The target was the Knr4/Smi1-like domain-containing protein from Ruminococcus.

Target sequence: MAKNILTQSNDIINYDNLIAVSVEICPIDYAEDRVVDEPCIVAMDVNGGQTILFHSPNEDEVCAAMSDFIRWLQNEAFSTFEMPEGNEGGDA

Starting minibinder sequence: ERERERERERRERRLRVLEGKYSVFNERAARRAPKERVLSFLERQAEKLAREDFSSLGFSPSSVSSSEIKKATKSFLSFLLRVLGLESLLQ

Here is the predicted structure of the unmutated complex.
């Protein structure tokens, strides 16, 4: 069964074509020529394409999502892993 | 000699933390990709490990020479290739 990732922007990416998934600091281009370096989960595919799967100004959110993703890879509970929406209003 | 072993153990610990928290490598997909692309990615990861290693020793980024970064990067790259079983990519 194929392993898929639902990205923060609601794209679906097939994990079998990814060489690596890693946490990187990436420039995020906001409107008004504002570029902000943020922690990101980035996928690199076999063709050299890179896709940001998830980004947040909160490093803890990014690391938590990465840990959940790695755990999902080990257990394969479902065929699609869903990245968080990046909601900063977190439920307690 | 013992200091070299302790440094190697620290690097291995950092690699395990990175793999368990910050990166995962898909070996099956990597074998299907162009060798140059896989090596380029691993070299970038090796450089990150080298810079983090210098930072943990208290060096600012501007105080570390390009030569020192390159030497450490080669060491980490060789280590990553060995751990991942991808040494054949150099041939």
């Amino acid at each position: 069964m194929a392993k898929n990732i639902l990205t923060q922007s609601n794209d679906i990416i097939n994990y079998d074509n990814l060489i690596a998934v890693s946490v990187e600091i990436c420039p995020i281009d906001y409107a008004e020529d504002r570029v902000v370096d943020e922690p990101c989960i980035v996928a690199m595919d076999v063709n050299g394409g890179q896709t940001i799967l998830f980004h947040s100004p909160n490093e803890d959110e990014v690391c938590a999502a990465m840990s959940d993703f790695i755990r999902w890879l080990q257990n394969e509970a479902f065929s699609t892993f869903e990245m968080p929406e990046g909601n900063e209003g977190g439920d307690a | 000699e013992r200091e070299r072993e302790r440094e190697r153990e620290r690097r291995e610990r950092r690699l395990r933390v990175l793999e368990g928290k910050y990166s995962v490598f898909n070996e099956r997909a990597a074998r299907r990709a162009p060798k140059e692309r896989v090596l380029s990615f691993l070299e970038r990861q090796a450089e990150k490990l080298a810079r983090e290693d210098f930072s943990s020793l208290g060096f600012s980024p501007s105080s570390v020479s390009s030569s020192e970064i390159k030497k450490a990067t080669k060491s980490f790259l060789s280590f990553l290739l060995r751990v991942l079983g991808l040494e054949s990519l150099l041939q």

All structures were computer models, and all effects on binding were predicted from them rather than measured.

Following A29V in the binder's second helix, predicted binding to the target was essentially unaltered. The alanine had only grazed target residues D16 through I19 and V46, whereas valine rested against D16, L18 and I19. The added contact brought no clear benefit, so the starting design remained the parent sequence, the best design so far and the basis for the next trial.

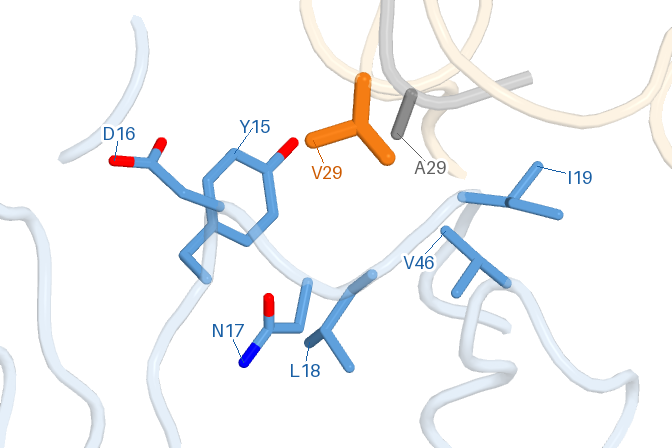
A29V is shown with the old side chain in gray, the new one in orange, and target residues Y15, D16, N17, L18, I19 and V46 in blue. Each close-up shows one of several predicted models, with close polar atoms joined by dashes; some don't hold up in repeat predictions, and the text doesn't count them.

N26D in the binder's strand was expected to lower affinity for the target. The asparagine had hydrogen-bonded to the backbone of target Y15 and L18 and lain against Y15 and I19, while its own backbone paired with that of I19. Aspartate has nearly the same shape, but its charged side chain cannot donate hydrogen bonds. This may explain the decline, although the variant could not be placed reliably on the target.

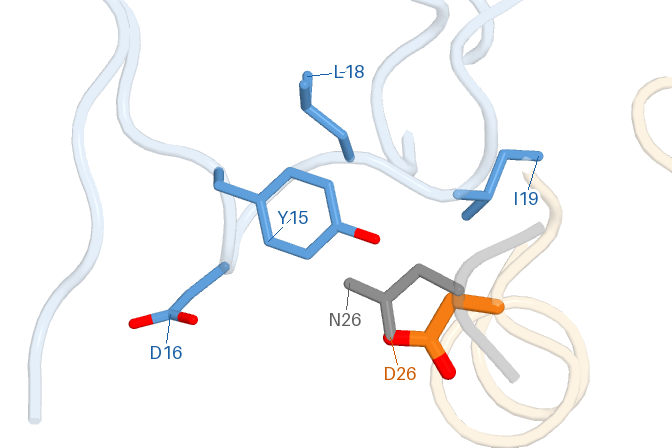
N26D is shown with target Y15, D16, L18 and I19.

The binder was next modified through P34A, in the loop after its second helix, and its predicted affinity fell. The proline had only brushed target V46, and the variant gave no dependable model of the complex, so contacts did not explain the result. Because proline restricts the backbone, it may have helped hold the loop in shape.

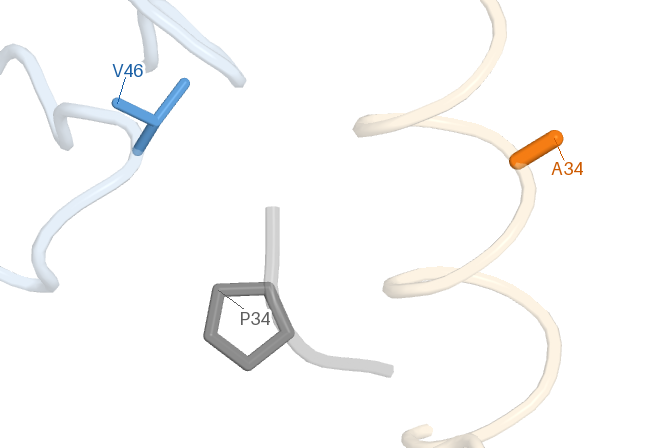
P34A is shown near target V46, with the variant laid onto the earlier design's pose.

R44L, applied to the third helix, yielded a binder predicted to be about equivalent to the parent sequence. The arginine had made marginal contact with target M44 and Q50, and leucine made no lasting contact. Binder Y22 also lost its packing against target C63. Neither interaction appeared to contribute much, and the substitution was not kept.

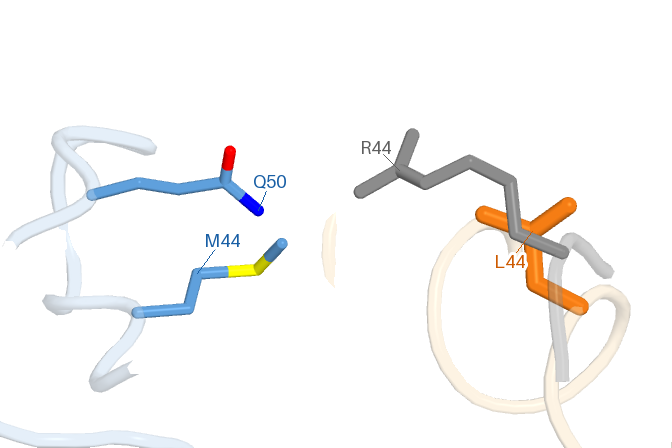
R44L is shown with target M44 and Q50.

Following F41L, also in the third helix, computed binding was about the same. Phenylalanine had covered target A20 and M44, while leucine settled against I19 and M44. Elsewhere, binder F25 gained contact with target A20 and binder R37 bonded to the backbone of target V46, while binder Y22 left target C63. These shifts may have offset one another, and the parent sequence retained F41.

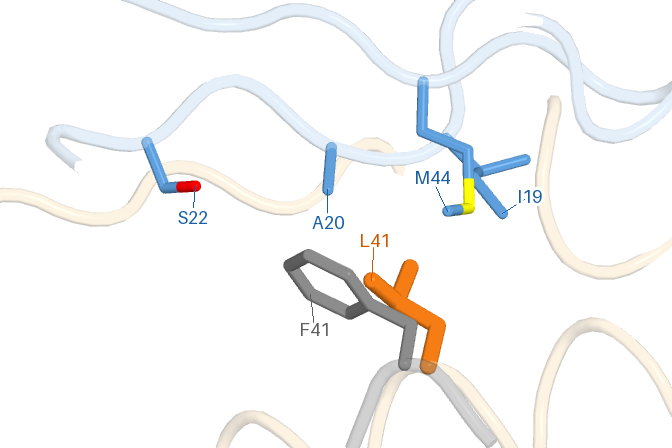
F41L is shown with target I19, A20, S22 and M44.

S23V in the binder's strand was expected to raise affinity for the target. Both serine and valine lay against target S22, and binder R37 gained a hydrogen bond to the backbone of target V46. That bond had also appeared with F41L, without a net benefit. A plausible explanation was that valine, being branched at its beta carbon, favors an extended backbone and steadied the segment where binder Y22 and V24 paired with the target's strand. This variant became the parent sequence.

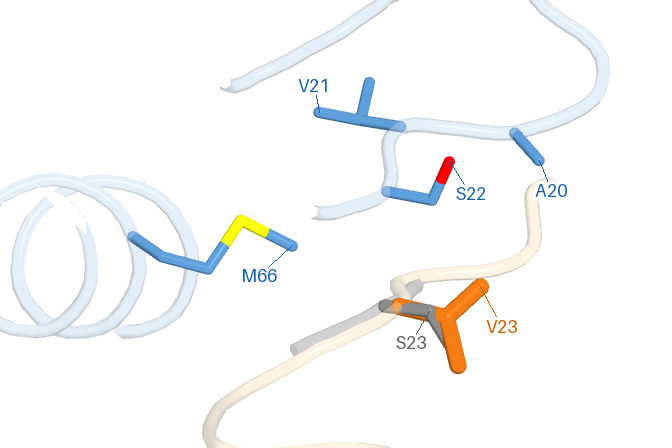
S23V is shown with target A20, V21, S22 and M66.

The strand was then modified through V24L, and the binder's modelled affinity fell. Valine had packed against I70 and L73 on a target helix. Leucine preserved the backbone hydrogen bond to target V21 and the contact with L73, but met Y15 and F69 in place of I70. Both side chains are hydrophobic, so the difference probably lay in shape or in leucine's weaker preference for strands. V24 was retained.

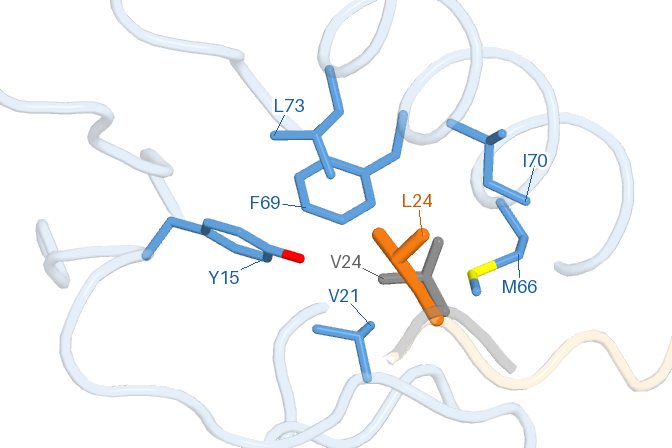
V24L is shown with target Y15, V21, M66, F69, I70 and L73.

A29Q, applied to the second helix, yielded a binder predicted to hold the target more loosely. In this parent sequence, alanine touched target I19. Glutamine bonded to the backbone of target D16 and spread across D16, L18, I19 and V46. However, binder N26 lost its hydrogen bond to target Y15, and binder R32 lost its bonds to target D16 and N17. Since the smaller valine had been tolerated here, the longer side chain seemed to gain its contacts at its neighbors' expense.

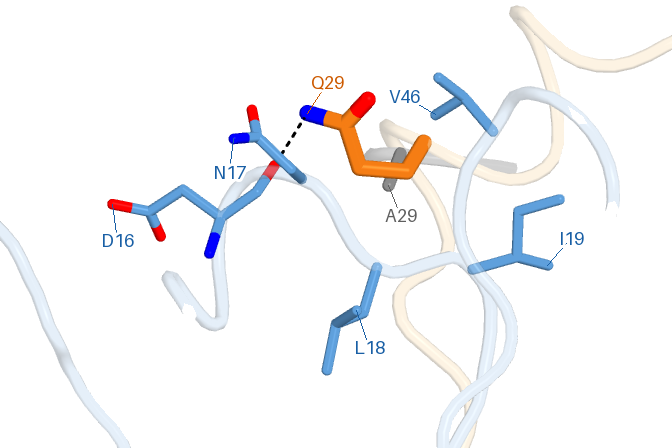
A29Q is shown with target D16, N17, L18, I19 and V46.

Following R32N in the same helix, predicted binding was reduced. Arginine had hydrogen-bonded to target N17 and to the backbone of target D16, whereas asparagine found no stable partner. Asparagine can also donate hydrogen bonds, but it was probably too short to span the gap. The parent sequence kept R32.

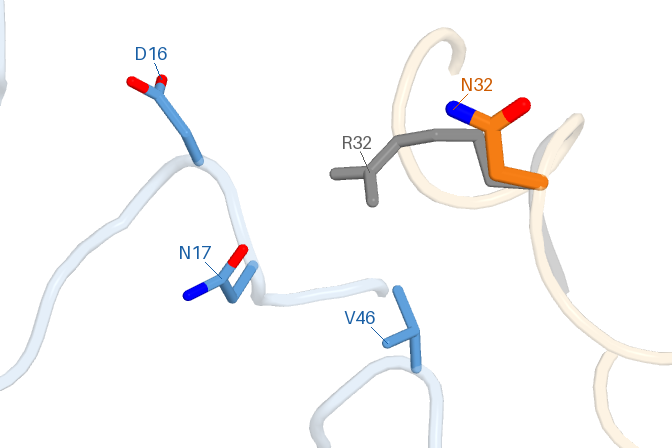
R32N is shown with target D16, N17 and V46.

E19F in the binder's first helix was expected to raise affinity for the target greatly. Glutamate had scarcely reached target I70, and phenylalanine made no persistent contact with the target, so direct packing did not explain the gain. Elsewhere, binder V24 gained contact with target F69, and binder R37 with target M44. Removing a charge near the hydrophobic face of the target helix, or altering the binder's internal packing, may have let the interface seat better. E19F joined S23V in the parent sequence.

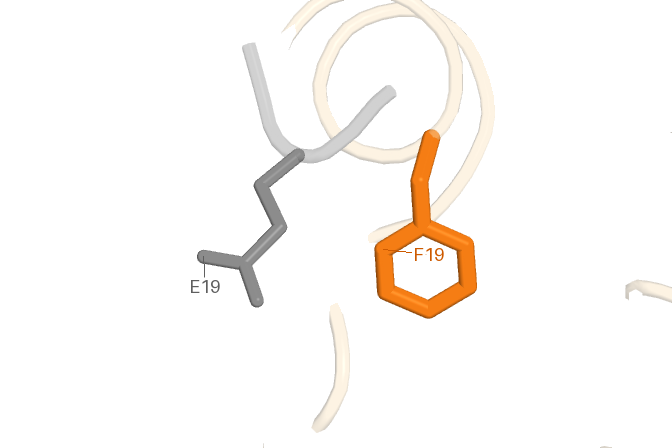
E19F is shown with the old binder laid onto the new pose and no target residue close enough to be drawn.

The binder was modified through Q45E in its third helix, and its predicted affinity fell sharply. Glutamine had hydrogen-bonded to target E24, and glutamate instead placed a negative charge beside that acidic residue. Packing was also lost between binder V24 and target F69, binder R37 and target M44, and binder F41 and target S22. As the side chain hardly changed in size, repulsion in place of a hydrogen bond was the likely cause.

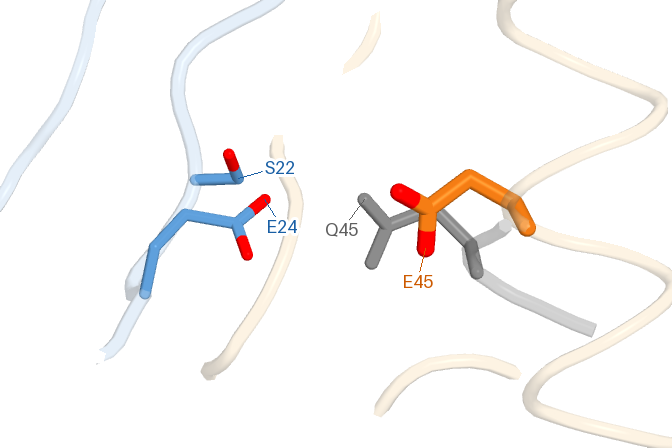
Q45E is shown with target S22 and E24.

A30M, applied to the second helix, yielded a much looser binder in the prediction. Alanine had only skimmed target I19, and methionine made fuller contact with it. Yet binder V24, R37 and F41 lost their respective contacts with target F69, M44 and S22. The extra bulk may have shifted the binder on the target, disturbing more than it added, and A30 was kept.

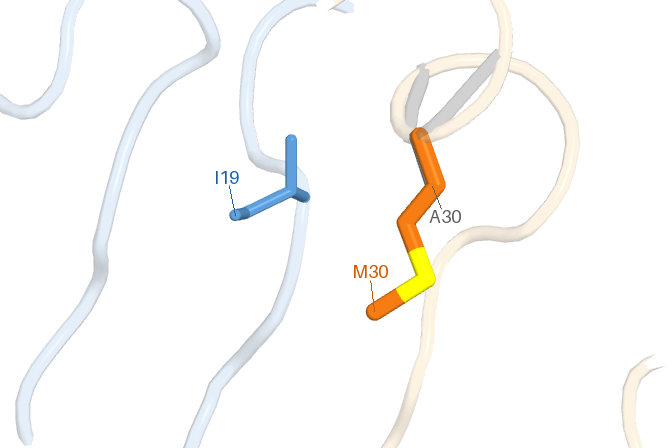
A30M is shown with target I19.

Following R32N, now tried in the parent sequence carrying E19F, computed binding was again reduced. As before, the hydrogen bonds to target N17 and the D16 backbone disappeared, and asparagine supplied no replacement. The improvement in the first helix had apparently not made the long reach of this arginine dispensable.

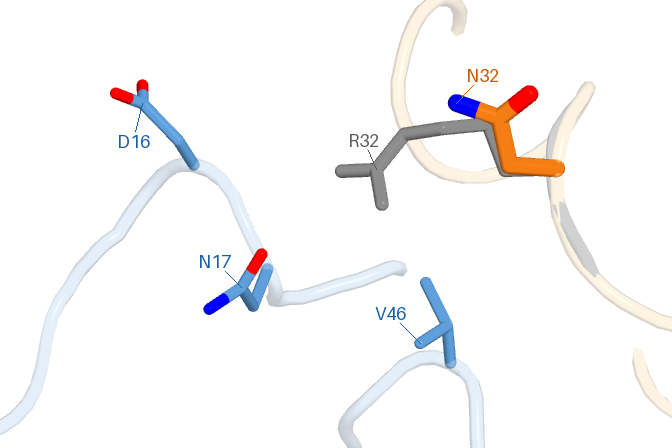
R32N is shown beside target D16, N17 and V46.

K21E in the binder's first helix was expected to lower affinity for the target. Lysine had lain at the fringe of target M66 and I70, while glutamate hydrogen-bonded to target S67 and rested against S67 and I70. Binder Y22 also gained a bond to target E59 and contact with target C63. In exchange, binder V24 lost target F69, and binder R37 lost its bond to the backbone of target V46. Those losses, or the added negative charge facing an acidic target, may have outweighed the new contacts.

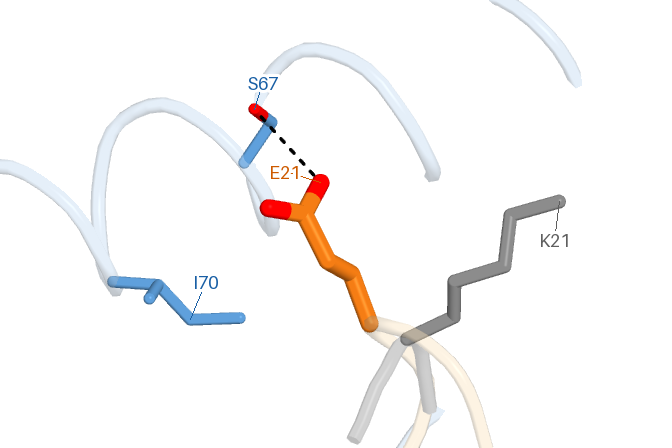
K21E is shown with target S67 and I70.

The binder was modified once more through F41L, this time alongside S23V and E19F, and its predicted affinity fell. In this parent sequence the aromatic ring spanned target A20, S22 and M44. Leucine reached I19, A20 and M44 but not S22, and binder R37 lost contact with target M44. The substitution had been neutral in the starting design, which suggested that the value of the broad ring depended on how the rest of the binder was seated.

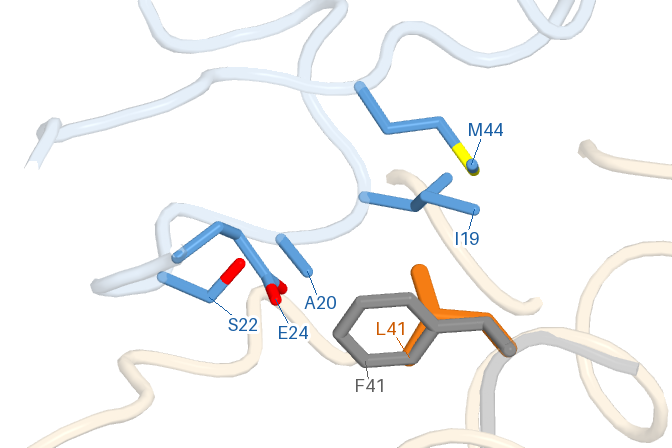
F41L is shown with target I19, A20, S22, E24 and M44.

R32D, applied to the second helix, yielded a binder with weaker predicted affinity. The hydrogen bonds to target D16 and N17 gave way to a glancing contact with target V46, and binder R37 no longer lay against target M44. Aspartate's charge could be unwelcome near target D16, but neutral asparagine had also fared worse than arginine. Loss of a long hydrogen-bond donor was the simplest explanation for both variants.

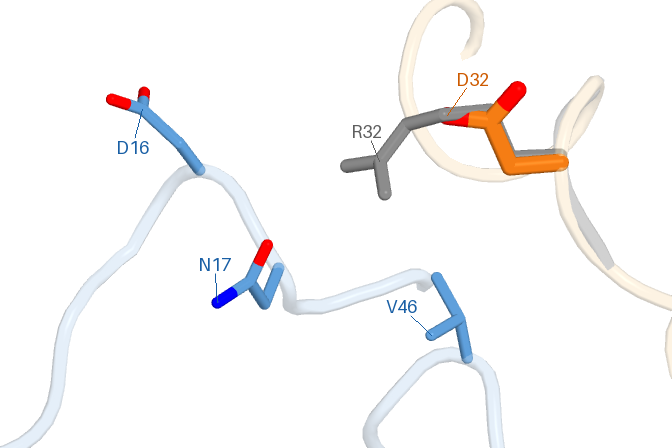
R32D is shown with target D16, N17 and V46.

Following N26F in the strand, predicted binding was greatly reduced. Phenylalanine could not reproduce the asparagine's side-chain hydrogen bonds to the backbone of target Y15 and L18, and no reliable placement of the variant emerged. Together with N26D, this trial suggested that the site needed a compact, neutral hydrogen-bond donor, with the ring's bulk perhaps adding to the penalty.

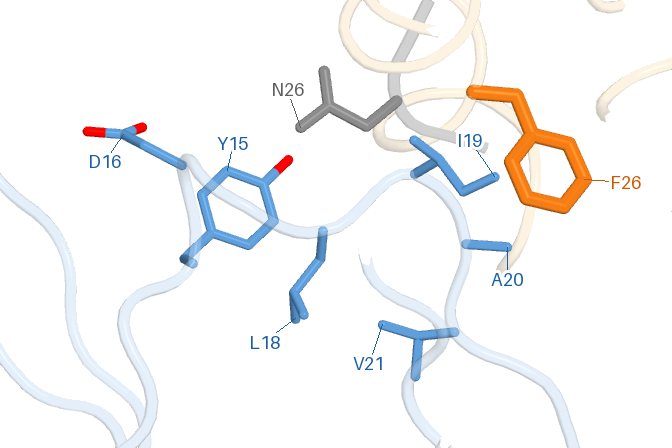
N26F is shown with target Y15, D16, L18, I19, A20 and V21.

L15A in the binder's first helix and S56F in its third, made together, were expected to raise affinity for the target. Neither position was in sustained contact with the target before or after, and the only change elsewhere was the loss of packing between binder R37 and target M44. The contacts therefore did not explain the gain, though they indicated that this packing was dispensable. An effect on the binder's own fold was possible, but neither substitution could be credited separately. Both were carried forward.

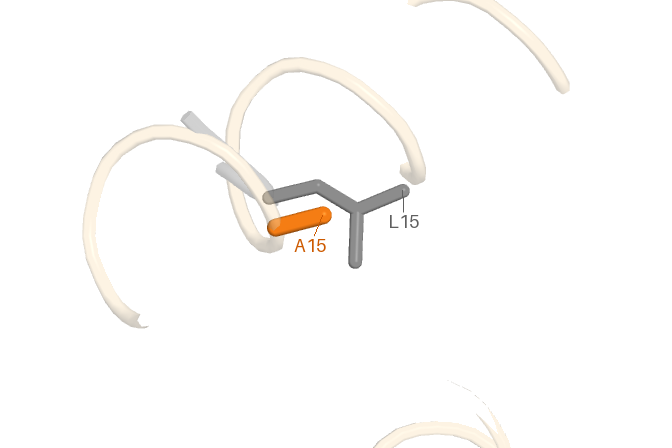
L15A is shown with no target residue close enough to be drawn.

The best design overall carried L15A, E19F, S23V and S56F. It was predicted to bind far better than the starting design, and its interface was modelled with confidence.

Final sequence: ERERERERERRERRARVLFGKYVVFNERAARRAPKERVLSFLERQAEKLAREDFSFLGFSPSSVSSSEIKKATKSFLSFLLRVLGLESLLQ

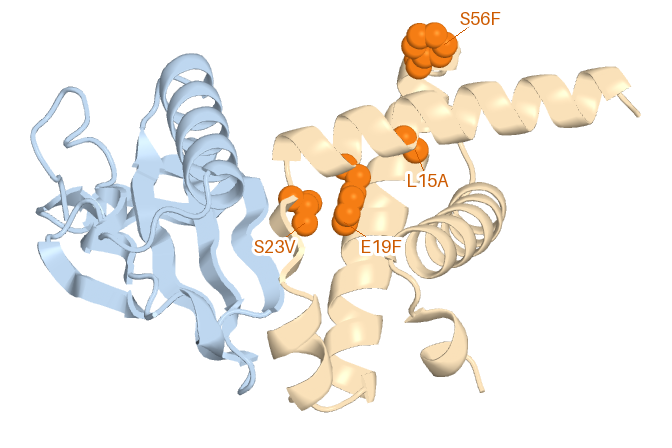
The whole final complex is shown with the target in pale blue, the binder in pale orange, and the side chains that differ from the start as orange spheres.

For this target, the predictions favored a binder that paired with the target's strand, through backbone hydrogen bonds from binder Y22, V24 and N26 to target V23, V21 and I19, respectively. Along the binder's strand, they preferred valine to serine at position 23, and valine to leucine at position 24, which faced the hydrophobic patch of target Y15, M66, F69, I70 and L73. At position 26 they favored asparagine, whose small amide bonded to the target backbone. Further packing came from binder F25 on target I19, binder A33 on target I19 and V46, and binder F41 on target A20 and M44, where the aromatic ring was preferred in the improved background.

Around this center, the favored design placed long hydrogen-bond donors: binder R32 toward target D16 and N17, binder R37 toward the backbone of target V46 and N47, and binder Q45 toward target E24, with which binder K48 formed a salt bridge. Within the binder, the predictions disfavored acidic side chains at positions 21, 26, 32 and especially 45, long side chains in place of A29 or A30, an aromatic ring at 26, a shortened side chain at 32, and alanine in place of P34. They favored preserving the existing hydrogen bonds over simply adding contacts, and the gains came from a strand-favoring residue and from substitutions with little or no direct contact with the target.